# Designing a minibinder against a bacterial DUF5615 domain-containing protein

Target, a DUF5615 domain-containing protein: MRIILDNCTPAPLRRHLVGHEVTLAAQRGWAALSNGDLIKVAESEFDLLITCDRNLRYQQNLTGRTIAILELGVQQWPDLKPLAPMVAQAVDTISPGQYLIILERE

Starting binder: MKLIVKVNGNTFTYLVKKITDETYNYVLGEYADYKIDTLTLISDGKKIKYKQIIEDGKRKFIKIEEN

The predicted pose of the binder on its target:
Amino acid sequence: MRIILDNCTPAPLRRHLVGHEVTLAAQRGWAALSNGDLIKVAESEFDLLITCDRNLRYQQNLTGRTIAILELGVQQWPDLKPLAPMVAQAVDTISPGQYLIILERE
Amino acid sequence: MKLIVKVNGNTFTYLVKKITDETYNYVLGEYADYKIDTLTLISDGKKIKYKQIIEDGKRKFIKIEEN
Repeated sequence: MRIILDNCTPAPLRRHLVGHEVTLAAQRGWAALSNGDLIKVAESEFDLLITCDRNLRYQQNLTGRTIAILELGVQQWPDLKPLAPMVAQAVDTISPGQYLIILERE
Repeated sequence: MKLIVKVNGNTFTYLVKKITDETYNYVLGEYADYKIDTLTLISDGKKIKYKQIIEDGKRKFIKIEEN
């Protein structure tokens, strides 16, 4: 899949997404975009957005989209690293238009 | 394991290692201001679906499907 990581998603995650084409939002000059605007520019070029932003779910532009969204429950690499196998499995199984949330709660 | 929330025409699927009372309450808390259309729990191939109702001014979930 063609995957875009938003600015808040730890860049080291991409080492765990073997077999995918991974782009950082900053590499496209999109680091300052709101999540709604990021989806608009990414939808035609990417299959999956990985994000740490919980506010994305409340955006009106989610209706009818084809880009898949994977939301991470943590923002720091040390907290995300133990979840990387679960993230990789979610990436391998996610379907167009799907919204998945990795929830790490006690 | 999965918690699937249908709300406001959207579907959000939470991936969890374990469905606990804390996880369940956390997910429901995120939608406290919304009417949840359905809530689906999937664990080890077993699926239970609920619908939200309001009873005595309180949010309650009734089972509508199990397989």

All structures and binding effects here are computed estimates, and none has been tested experimentally.

## Helix 1 and strand 2 around target R57

The first design is E30M. In binder helix 1, E30 forms a salt bridge with target R57 and a backbone hydrogen bond with target Y58. Here's the deal with this variant: it is predicted to bind worse, so the starting sequence remains the current lead. M30 keeps the backbone bond and rests against Y58, but the salt bridge goes, as does binder Y31's hydrogen bond to R57. The added nonpolar contact apparently cannot repay those losses.

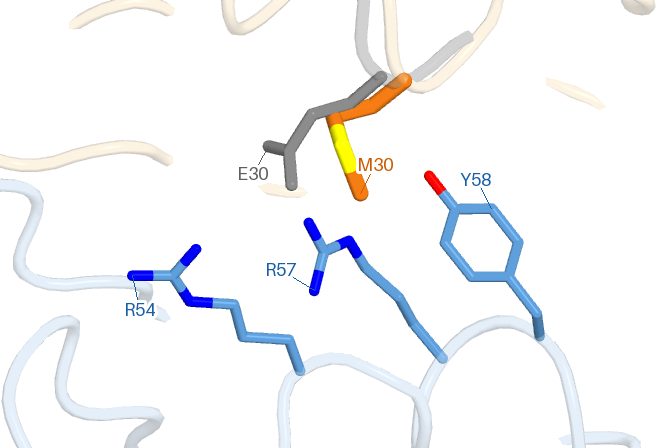
E30M with target R54, R57 and Y58, showing the old side chain in gray, the new one in orange and target residues in blue. Each close-up shows one of several predicted models, with close polar atoms joined by dashes; the text goes by what most predictions agree on, which may be fewer bonds.

Next is T11V in binder strand 2, where threonine only grazes target Y99. In terms of predicted binding, it is on par with the current lead and is not kept. Valine is similar in size and just as marginal a contact.

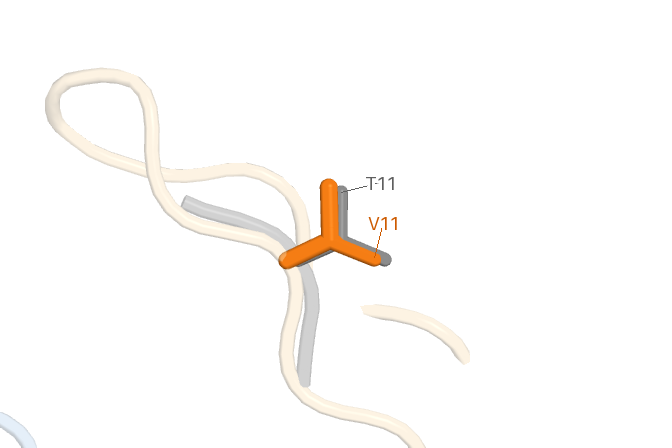
T11V, with no target residue close enough to draw.

Y14R replaces a strand 2 tyrosine that hydrogen-bonds to target R57 and lies against target I101. What happens to predicted binding is that it falls sharply, and the substitution is dropped. The model cannot place this binder reliably, so its contacts are unknown. Plausibly, it suffers from losing the ring and putting a positive charge beside R57.

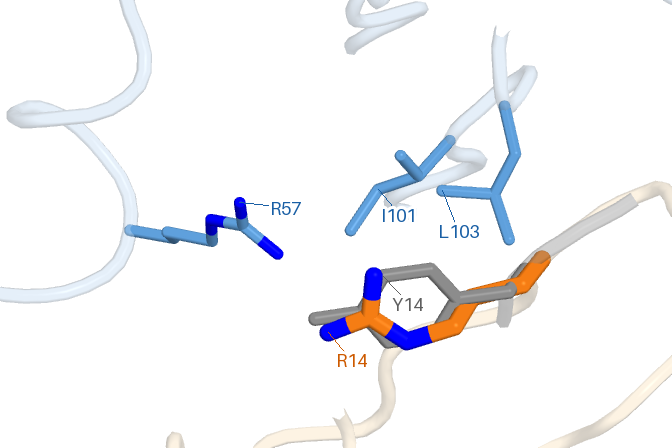
Y14R with target R57, I101 and L103.

On the same strand, F12R changes a ring nestled against target R57, L62 and Y99. According to the prediction, the binder gets worse at holding the target, so F12 stays. Arginine still touches R57 and Y99 and bonds to the R57 backbone, but loses L62. Binder E30 and Y31 also lose their hydrogen bonds to target Y58 and R57, respectively. This site seems better suited to a hydrophobic ring than to another cation.

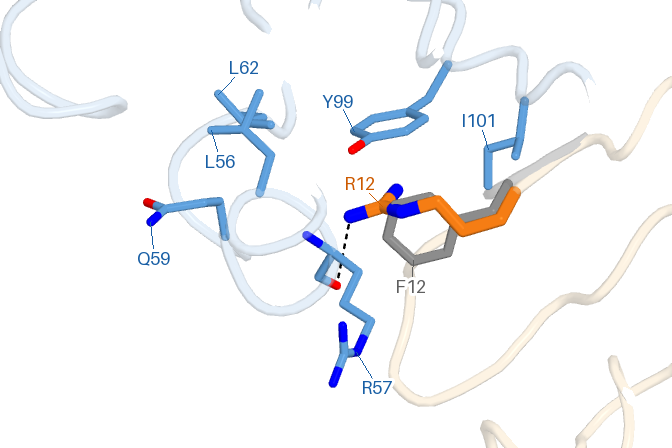
F12R with target L56, R57, Q59, L62, Y99 and I101.

## Along helix 1 and the following loop

T23V alters a helix 1 threonine that only brushes target L103 and R105. Carrying it, the binder has improved predicted binding and becomes the current lead. V23 settles against R105, probably because trading a hydroxyl for a methyl suits the aliphatic stem of that arginine.

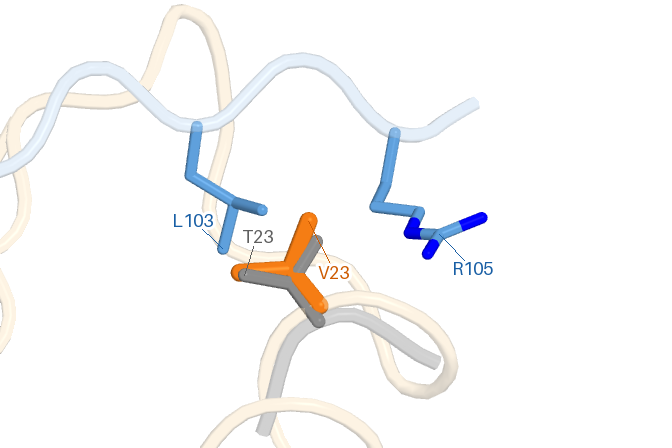
T23V with target L103 and R105.

The next design combines V23R/Y26F/Y31F/Y34M. Binder V23 touches target R105, Y26 hydrogen-bonds to R54 and leans on L103 and R105, Y31 hydrogen-bonds to R57, and Y34 in the loop skims Y58. The story here is much weaker predicted binding, and the set is discarded. R23 reaches the target's E104 backbone and M34 contacts Y58, but F26 retains only L103 and F31 hardly meets R57. Losing the tyrosine hydroxyls may matter, though no substitution is isolated.

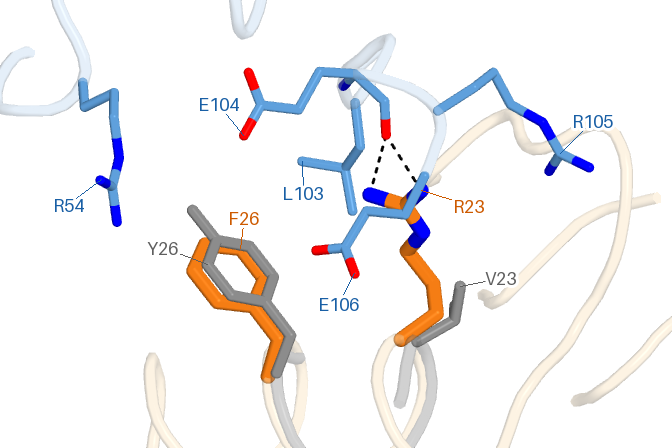
Y26F and V23R with target R54, L103, E104, R105 and E106.

Y31W swaps out the helix tyrosine that hydrogen-bonds to target R57. For binding, it is predicted to be superior to the current lead, and it takes over. Tryptophan gives up that bond and lies against both R57 and Y58. Its broad ring likely gains more from covering them than the hydroxyl provided.

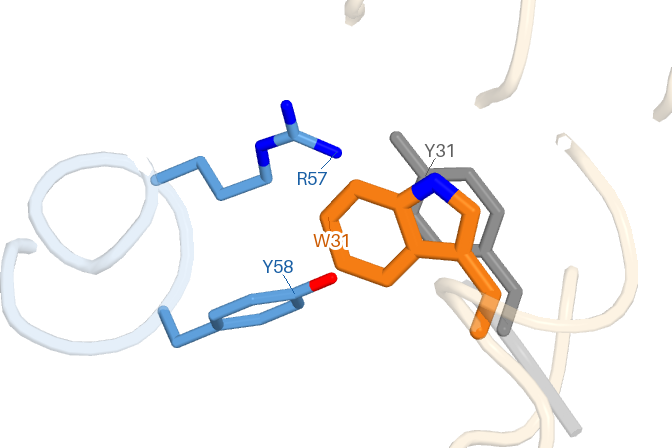
Y31W with target R57 and Y58.

Then comes V23I/G29S/W31Y/E65S. Binder V23 rests on target R105 and W31 on R57 and Y58, while G29 and E65 have no consistent target contact. Predicted binding goes down, so the current lead stands. I23 adds contact with L103, Y31 regains its R57 bond while touching Y58, and neither serine engages. Undoing the tryptophan gain is a reasonable suspect, but the other substitutions could contribute.

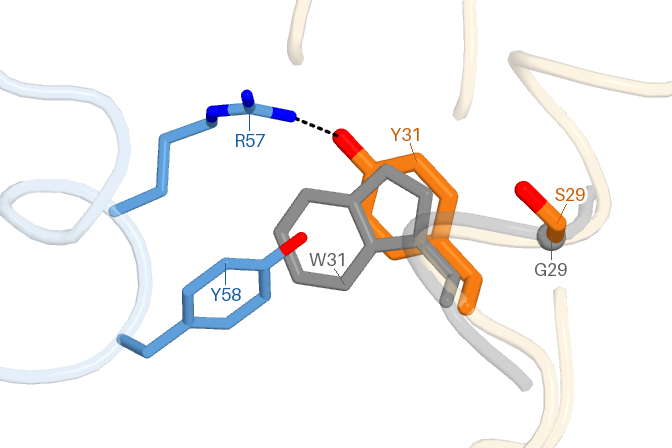
W31Y and G29S with target R57 and Y58.

## Strand 2 and nearby positions

V16A trims a strand 2 valine that sits against target L103. The prediction has this binder holding the target less well, and V16 stays. Alanine still reaches L103, but presumably covers less of it, and it also favors a strand less than valine does.

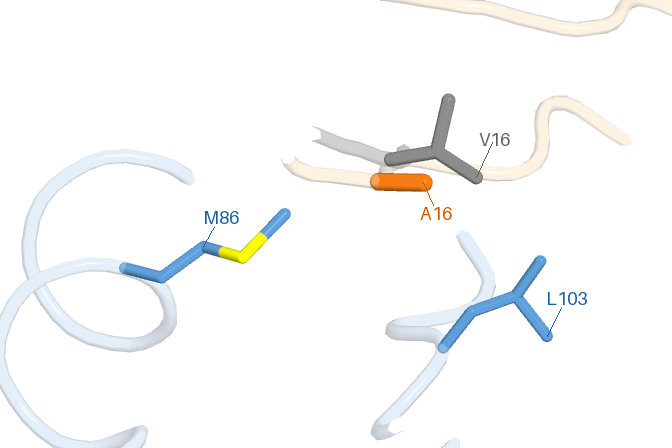
V16A with target M86 and L103.

G29S now appears alone, at a helix position with no lasting target contact. With it, the binder is essentially unchanged in predicted binding, and it is not adopted. Serine stays off the target too. A salt bridge appears between binder K17 and target E104 without evident benefit.

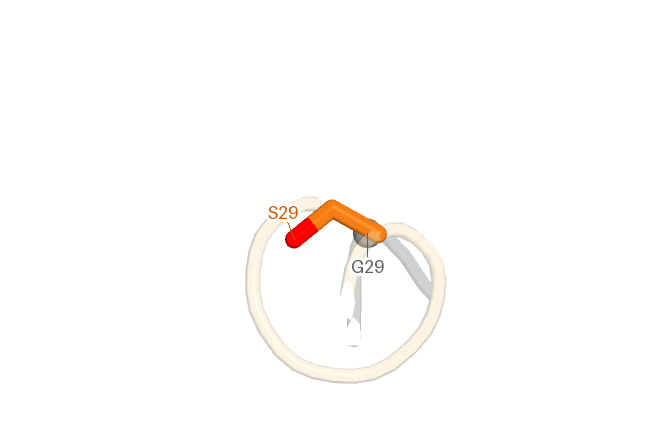
G29S, with no target residue near enough to show.

Y14F removes the hydroxyl from the binder tyrosine that bonds to target R57 and contacts I101 and L103. Here's how this one goes: it is predicted to bind far worse and is set aside. The ring still touches all of those residues, but the hydrogen bond is gone. Nearby, binder Y26 picks up a bond to R57, and binder W31 loses target Y58. The hydroxyl probably helps hold R57 in an arrangement that suits the surrounding binder residues.

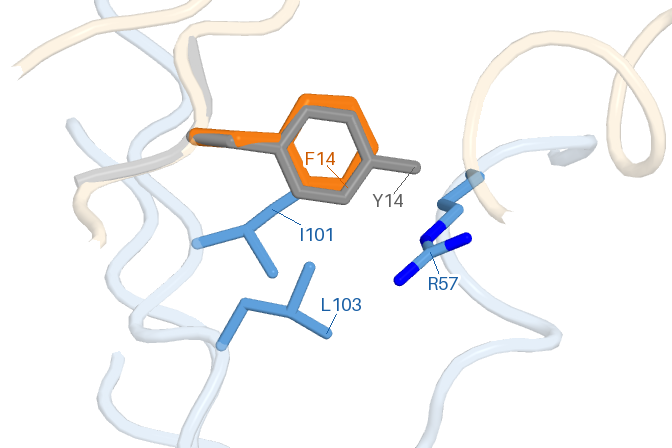
Y14F with target R57, I101 and L103.

N10M/Y14R/L15Y/V16Y rewrites much of strand 2. Binder N10 hydrogen-bonds to target T63, Y14 engages R57, I101 and L103, and V16 touches L103. Binder L15 lies against L100 and I102 while pairing its backbone with I101 and L103. In predicted binding, this design is far inferior to the current lead and is dropped. No trustworthy bound arrangement emerges. Y14R did similar damage alone, so this says little about the other substitutions.

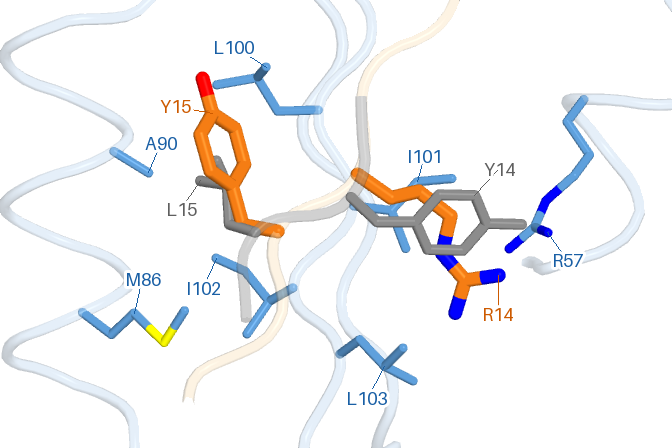
L15Y and Y14R, overlaid on the earlier design's pose, with target R57, M86, A90, L100, I101, I102 and L103.

## Strand 4, helix 1 and the target's C-terminus

K47T changes a lysine in binder strand 4 that makes no regular target contact. Predicted binding stays put, as does the current lead. Threonine does not engage the target either, which probably explains the indifference.

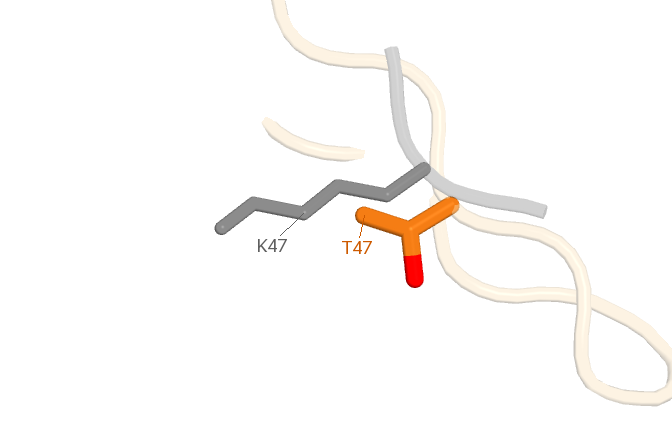
K47T, with no target residue within drawing range.

The same substitution returns in E22N/Y24K/K47T/D56G. None of these binder residues steadily touches the target in the current lead, although E22 sat near the like-charged target E106 in the starting model. According to the prediction, the combination holds the target better, and it becomes the current lead. N22 now contacts R105 and E106, and binder T20 hydrogen-bonds to the E106 backbone, while the other substituted positions stay clear. Removing a negative charge may let the target's tail settle closer, but E22N is not tested alone.

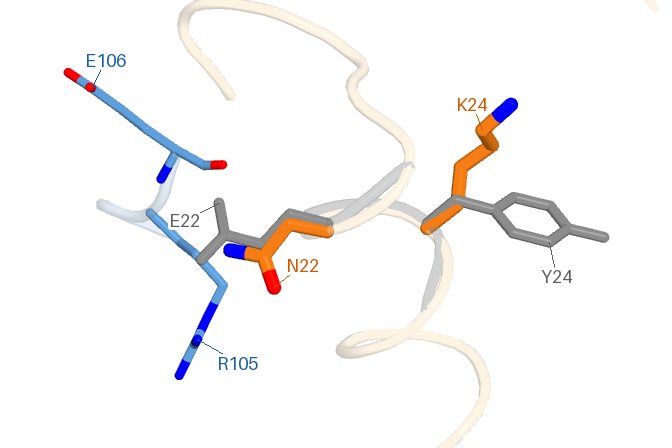
E22N and Y24K with target R105 and E106.

## Facing target R54, R57 and Y58

E30L replaces the binder glutamate, which now forms salt bridges with target R54 and R57 alongside its backbone bond to Y58. Carrying leucine, the binder is impaired in predicted binding, so E30 stays. L30 merely grazes Y58, and binder Y14 and Y26 lose their hydrogen bonds to R57 and R54, respectively. As with methionine, removing the acid seems to unsettle a wider polar network.

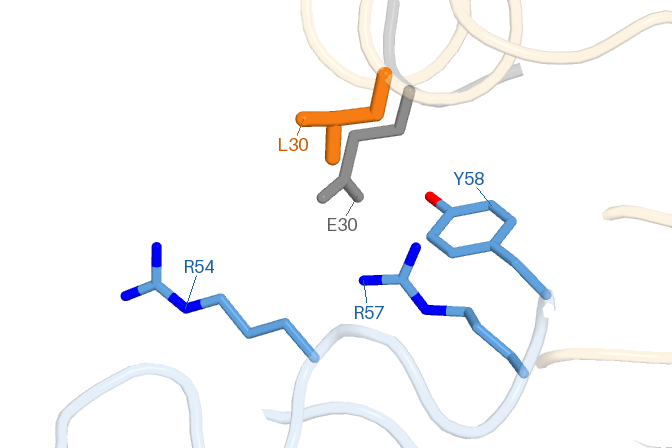
E30L with target R54, R57 and Y58.

Y34W enlarges the binder loop residue resting on target Y58. The deal here is about the same predicted binding, so it is not kept. Tryptophan meets the same partner, and its extra surface apparently finds nothing more to cover.

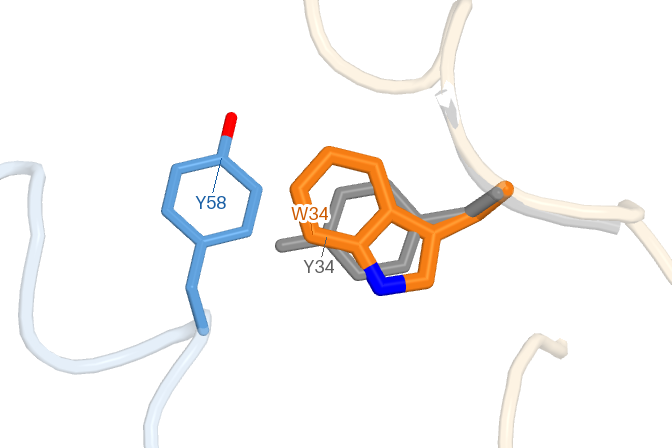
Y34W with target Y58.

E30D shortens the binder acid that bridges target R54 and R57 and bonds through the backbone to Y58. In terms of predicted binding, it matches the current lead, which is retained. Aspartate preserves all these interactions, suggesting that charge matters more here than exact length.

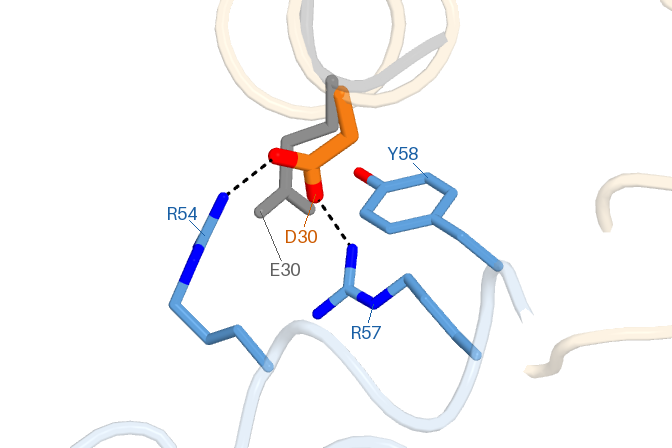
E30D with target R54, R57 and Y58.

## What this target wants

The best design overall carries E22N/T23V/Y24K/Y31W/K47T/D56G. It has a confidently modeled interface and is predicted to bind far better than the start.

Final binder: MKLIVKVNGNTFTYLVKKITDNVKNYVLGEWADYKIDTLTLISDGKTIKYKQIIEGGKRKFIKIEEN

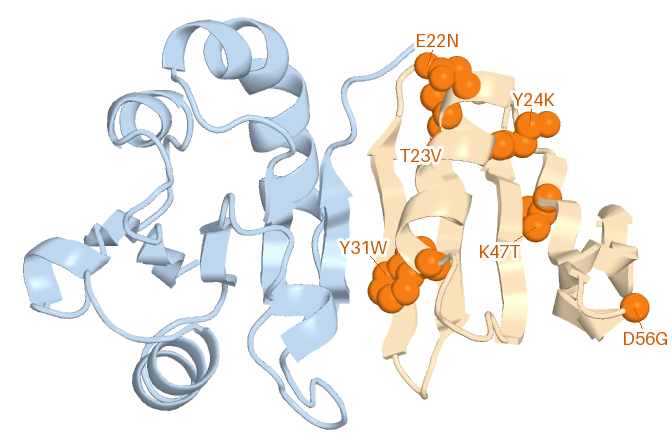
The final complex, with the target in pale blue, the binder in pale orange and side chains that differ from the start as orange spheres.

The predictions favor a binder strand that pairs with the target's strand, using the backbones of T13 and L15 against target Y99, I101 and L103. Along that binder strand, they favor a hydrophobic ring at 12, tyrosine with its hydroxyl at 14, and valine over alanine at 16.

On the binder helix, they favor an acid at 30, either glutamate or aspartate, facing target R54 and R57, and tryptophan at 31 across R57 and Y58. Tyrosine and tryptophan serve equally at 34. Valine at 23 suits target R105. Keeping Y26 for its bond to target R54 and having a neutral residue at 22 near target E106 also look useful, though both rest on combined substitutions.

The things to avoid, going by the models, are arginine at binder positions 12 or 14, phenylalanine at 14, and a nonpolar residue at 30. Target R57 appears to want rings around it while keeping its acidic and hydroxyl partners.